# A nanobody against the helical face of a NIPSNAP protein

The surface this nanobody covers on its target, a NIPSNAP domain-containing protein, is largely helical, with glutamates scattered around nonpolar patches of proline, alanine and leucine.

Target: MITCHLRYVIDPYKLAEFEEYARLWIPIVNRMGGTHHGYFLPSEGANNIAIALFSFPSLAAYEDYRTRMASDPECQAAFELDKHNRSIVSYERSFMRPVLG

Starting nanobody: EVQLVESGGRLVRTGGSLRLSCAASGRTSDIFMNGWFRQAPGKEREVVAAIKWRDGKTWHADFVKGRFTISRDNAKNTVYLQMNSLKPEDTAVYYCAAFVRTSEGYREAYWGQGTQVTVSS

In silico complex, binder last:
Amino acid sequence: MITCHLRYVIDPYKLAEFEEYARLWIPIVNRMGGTHHGYFLPSEGANNIAIALFSFPSLAAYEDYRTRMASDPECQAAFELDKHNRSIVSYERSFMRPVLG
Amino acid sequence: EVQLVESGGRLVRTGGSLRLSCAASGRTSDIFMNGWFRQAPGKEREVVAAIKWRDGKTWHADFVKGRFTISRDNAKNTVYLQMNSLKPEDTAVYYCAAFVRTSEGYREAYWGQGTQVTVSS
């Protein structure tokens, strides 16, 4: 089990657009072999940082997911929505070993 | 099941206009998003435009922005692609897609057979 941690720098004037992006991606990850743990948007503190966490059985499973998403039509439409909204300024992806419960 | 039938593709001259139609039938109430995609010879299929069913929000690929417009008619279960200022590089088979949420909670894509658009100089 490996967990992908995504740290997004987002446009604070576009939080609604970022939430729209997040709602599209949760089901996509779940149908493509992952387990999505949710998006976490600004509440108190920094107004422009969001976190997403999702897991795959292995890095190999994650790489297979990345390959398949490039040609997946729903993913292509979701990527295009992000380019349209420009809610994400930058992001940082890290892979972590989960310790759950 | 959802069935999709595209129509309206033909030969047009550079600078011309064309409207593609995509009529949906079957279990259309499960559609949450529609899209237009295209595939030119020797190229991978690419997204052209998409529309969300709930709020009607549209978005378009940069290479067609300002020239193409996706829209829909809910009463007719039909999605359109208005194509203006056509260029030879717009020559492709155009496909419509419907994205549905299944009763088991996962998502599926349904496709039409495609309609050929050819833009001559």

All structures and effects here come from computer prediction, and none is measured. Each step tests swaps in the binder against the reference, meaning the best design so far.

## CDR2 and CDR3 against the helices

Q: Binder K57 forms a salt bridge with target E20, touches L81 and hydrogen-bonds to N85, while binder F99 rests on P73 and E74. Does K57V+F99W help or harm predicted binding?

A: It harms it greatly. No reliable pose emerges, so neither swap can be singled out.

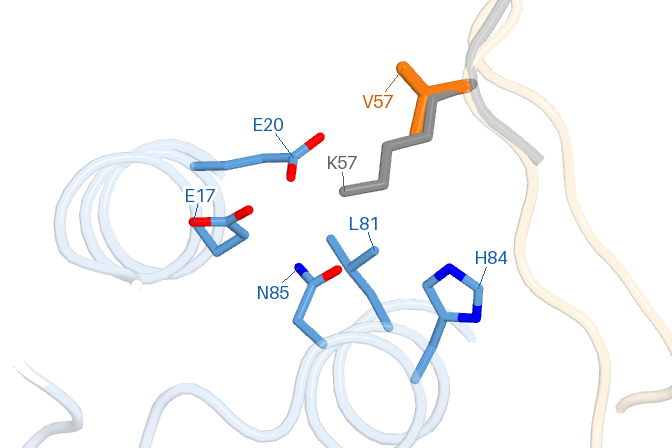
K57V on the earlier pose, with the old side chain gray, the new one orange and target residues, including E20, L81 and N85, blue. In every panel, a dashed line is a polar contact in that particular model; the discussion ignores those that don't recur across predictions.

Q: F99H+Y106N replaces that same phenylalanine and a tyrosine with no steady contact. What is the predicted effect?

A: Negative, strongly. The binder's placement becomes uncertain, perhaps because polar histidine suits the target's proline less well.

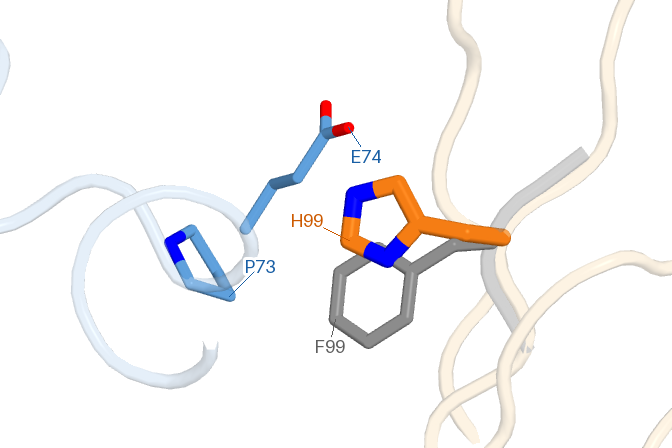
F99H on the earlier pose, beside target P73 and E74.

Q: Binder R107 touches target P27, pairs with E74 and hydrogen-bonds to the L24 backbone. Is F99K+R107M enhancing, neutral or detrimental for modelled affinity?

A: Highly detrimental, with no dependable pose. Putting a charge against proline while removing a salt bridge may be too costly.

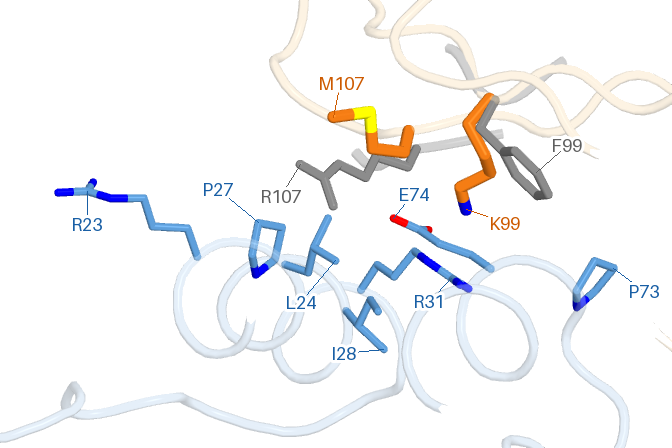
F99K+R107M on the earlier pose, near target L24, P27, P73 and E74.

Q: Binder W59 covers target A77, E80, L81 and H84 and hydrogen-bonds to the A77 backbone. Is W59N+R107H expected to help or harm?

A: Help, and it becomes the reference. N59 touches target E80 and hydrogen-bonds to its backbone, while H107 meets L24 and P27 and hydrogen-bonds to E74. Binder F32, M33 and A50 gain nonpolar contacts, which may outweigh K57 losing its bonds to E20 and N85.

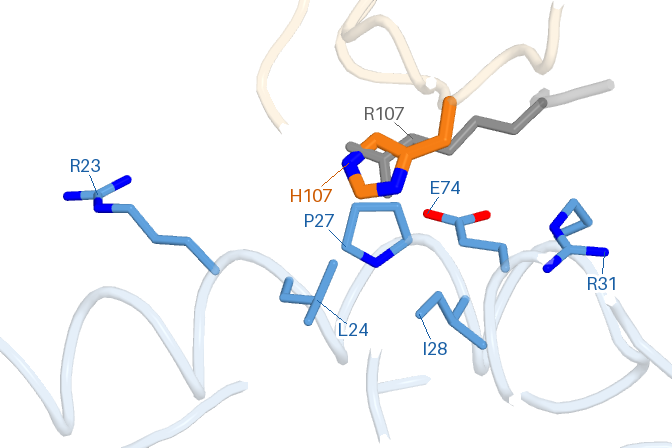
R107H near target L24, P27 and E74.

Q: H107R+E108L exchanges that histidine and a glutamate lacking steady contact. What is the effect on computed binding?

A: Strongly positive, making this the new reference. The pose shifts: R107 keeps target P27, and L108 lies against P73 and E74, its backbone hydrogen-bonding to E74. Binder R45 and V47 gain backbone hydrogen bonds with target Q76. Leucine plausibly suits this spot because it covers proline without bringing negative charge near E74.

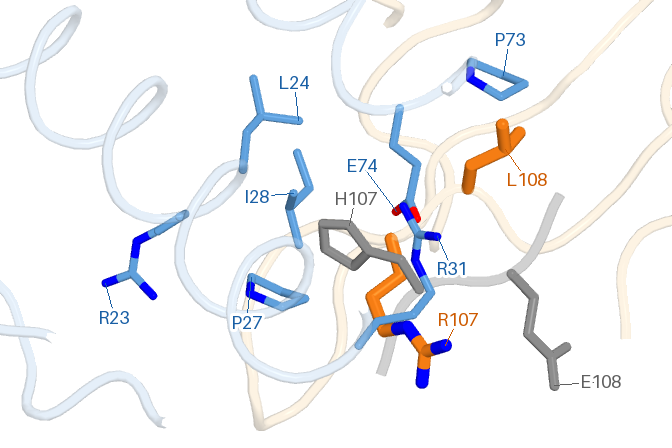
H107R+E108L near target P27, P73 and E74.

## The middle of CDR3 and the neighboring loops

Q: Binder N59 now touches target E80 and H84. Binder Y106 lies along E20, R23 and L24, sharing a backbone hydrogen bond with R23. How does N59W+Y106N rate for predicted affinity?

A: Very detrimental, leaving no trustworthy pose. Asparagine probably cannot replace the tyrosine's broad surface.

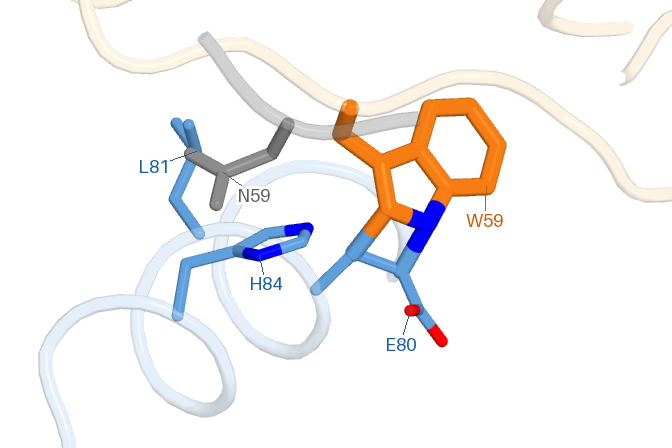
N59W beside target E80, L81 and H84.

Q: R107K+L108V alters the side chains on target P27, P73 and E74. Does modelled binding gain or suffer?

A: It suffers badly, and the pose is unresolved. Although both swaps are conservative, arginine's flat tip or leucine's reach may matter.

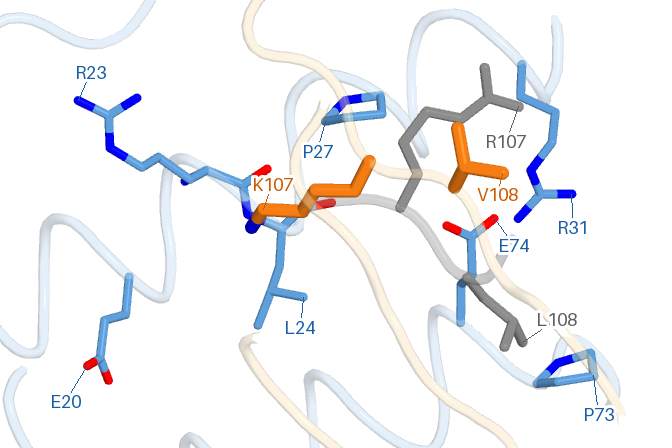
R107K+L108V on the earlier pose, near target P27, P73 and E74.

Q: Binder M33 only grazes target A77 and L81, while L108 covers P73 and E74. What is the predicted effect of M33L+L108Y?

A: Sharply negative. L33 meets A77, but Y108 finds no steady contact. The binder shifts, losing its hydrogen bonds with target Q76 and bringing its own D55 near the like-charged E20. Tyrosine may be too bulky here.

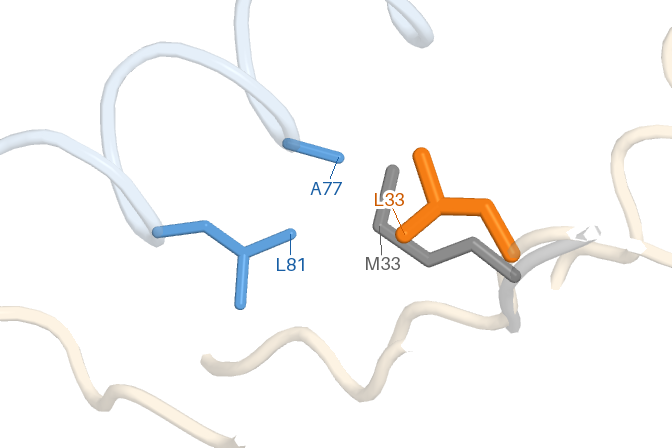
M33L near target A77 and L81, with the old binder laid onto the new pose.

Q: Binder T58 just brushes target H84, and V100 has no regular partner. Is T58S+V100I enhancing, neutral or detrimental in the model?

A: About neutral, so the reference stays. Both positions remain marginal to the interface, which probably explains the tolerance.

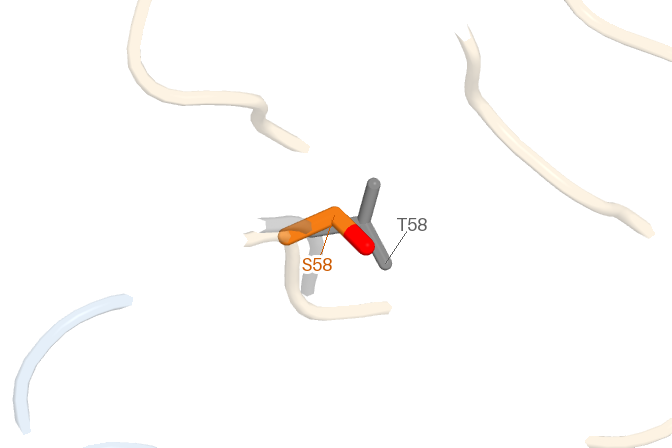
T58S, with no target residue close enough to draw.

Q: Binder E104 and R107 both touch target P27, and E104 hydrogen-bonds to N30. Does E104D+R107H help or harm predicted binding?

A: It harms it severely. The shorter D104 loses its contacts. H107 regains its earlier partners, but the pose shifts and the hydrogen bonds with target Q76 disappear. Histidine may favor the earlier arrangement, useful then but inferior now.

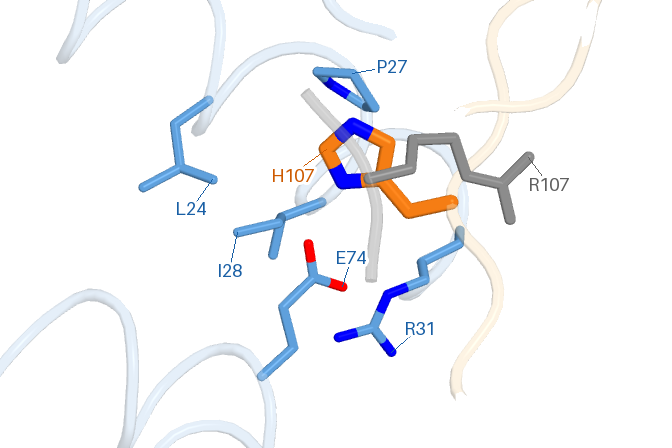
R107H among target L24, P27 and E74.

## Around target E20, L24 and A77

Q: N59T+Y106K changes the residue on target E80 and H84 and the ring on E20, R23 and L24. What is the computed effect?

A: Strongly negative, with no settled pose. Lysine could in principle pair with E20, but may be a poor substitute for a ring.

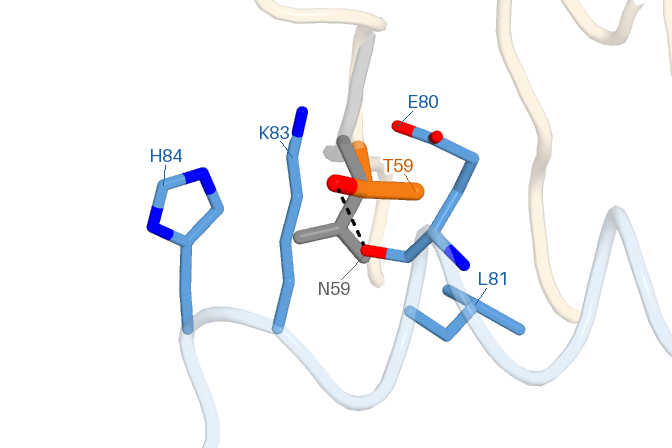
N59T near target E80 and H84.

Q: Binder K52 makes a salt bridge with target E20, while E104 meets P27 and N30. How does K52W+E104I rate for expected affinity?

A: Highly detrimental. The binder cannot be placed reliably, possibly because both polar interactions are removed.

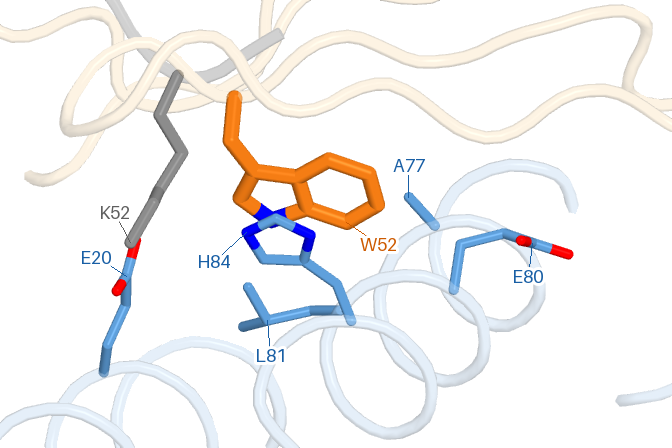
K52W near target E20, A77 and L81.

Q: Binder F32 touches target E20, and F99 now contacts L24, E74 and A77. Does F32I+F99T help or harm in the model?

A: It harms substantially, leaving the pose uncertain. Smaller, branched side chains may not fill the space the rings occupied.

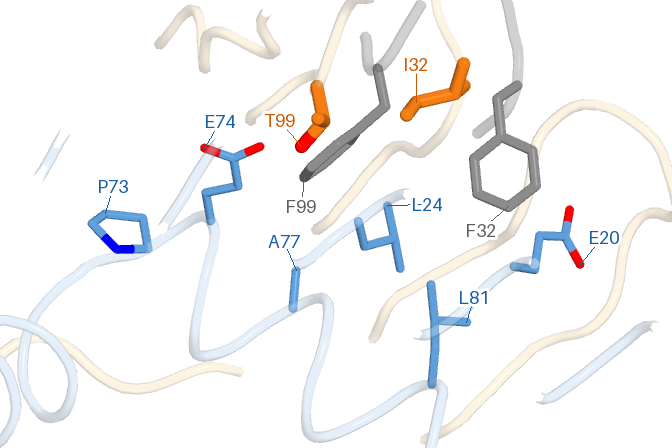
F32I+F99T near target E20, L24, E74 and A77.

Q: E104F+L108E changes the contacts at target P27 and N30 and at P73 and E74. Which way does predicted binding move?

A: Far downward, with no convincing pose. Phenylalanine cannot supply the side-chain hydrogen bond to N30, and glutamate may be repelled by E74.

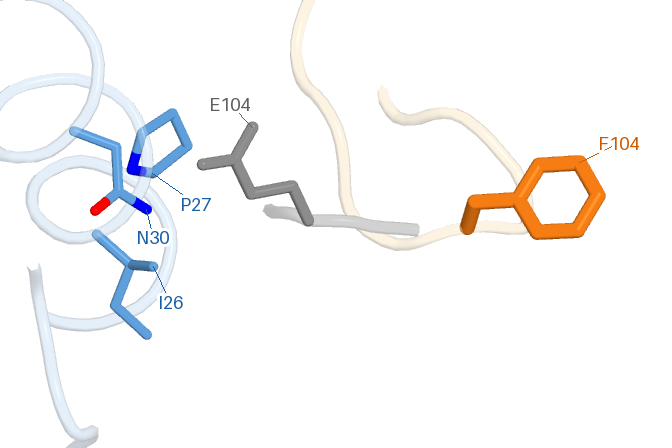
E104F on the earlier pose, beside target I26, P27 and N30.

Q: F32L+Y106F alters two rings that touch target E20. Is it enhancing, neutral or detrimental for computed affinity?

A: Very detrimental. Binder F32's ring or Y106's hydroxyl could matter, but there is no reliable pose to explain the loss.

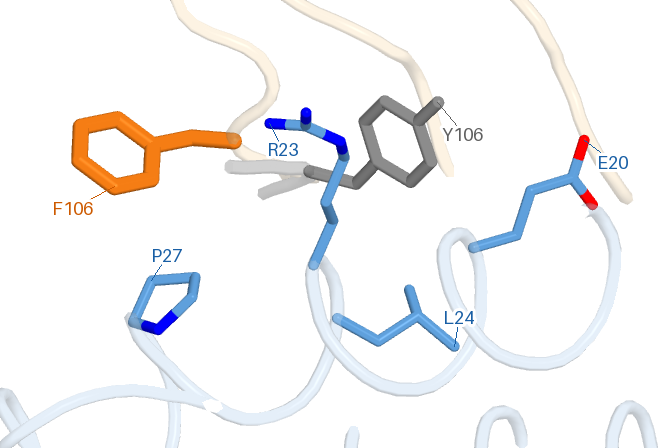
Y106F beside target E20, R23 and L24.

Q: Binder N59 sits on target E80 and H84, and F99 on L24, E74 and A77. Does N59W+F99W help or harm predicted binding?

A: It helps, and becomes the reference. W59 spans target E80, L81 and H84, while W99 rests on A77, joined by binder F37 and V47. This packing may outweigh the loss of two salt bridges and a hydrogen bond to Q76. Both swaps appeared in losing pairs, suggesting that their partners or the surrounding design caused those losses.

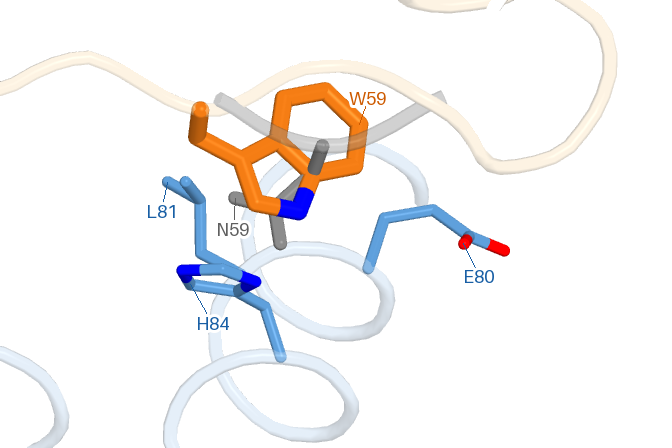
N59W against target E80, L81 and H84.

## The whole interface

The best design overall differs from the start by F99W+E108L and ranks far above it, with a confidently predicted interface.

Final nanobody: EVQLVESGGRLVRTGGSLRLSCAASGRTSDIFMNGWFRQAPGKEREVVAAIKWRDGKTWHADFVKGRFTISRDNAKNTVYLQMNSLKPEDTAVYYCAAWVRTSEGYRLAYWGQGTQVTVSS

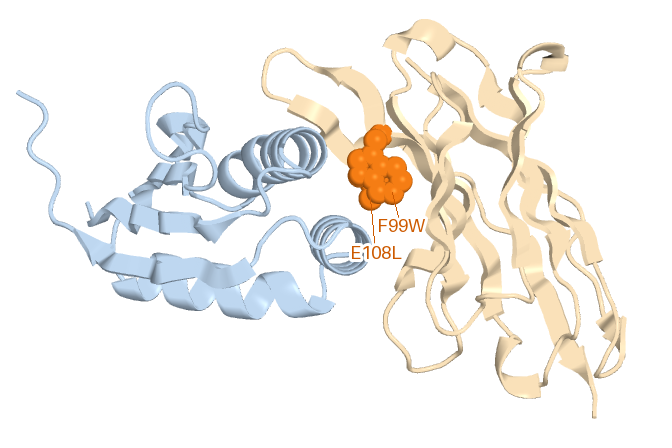
The final complex, with the target pale blue, the binder pale orange and the side chains changed by F99W+E108L as orange spheres.

The predictions favor a binder that covers the target's nonpolar patches: leucine at 108 beside P73 and E74, a large aromatic at 99 over A77 and, alongside W99, tryptophan at 59 across E80, L81 and H84. Framework residues F37, V47 and W111 extend that cover.

On the helix carrying target E20 and P27, they favor keeping binder F32 and Y106 for packing, K52 for its salt bridge, E104 for its hydrogen bond to N30, and R107 against the proline.

They disfavor designs with small or polar residues at binder position 99, with glutamate, valine or tyrosine at 108, or with any tested replacement of E104 or Y106. Because the swaps come in pairs, each of these preferences is an inference, and a side chain's value can change with its neighbors.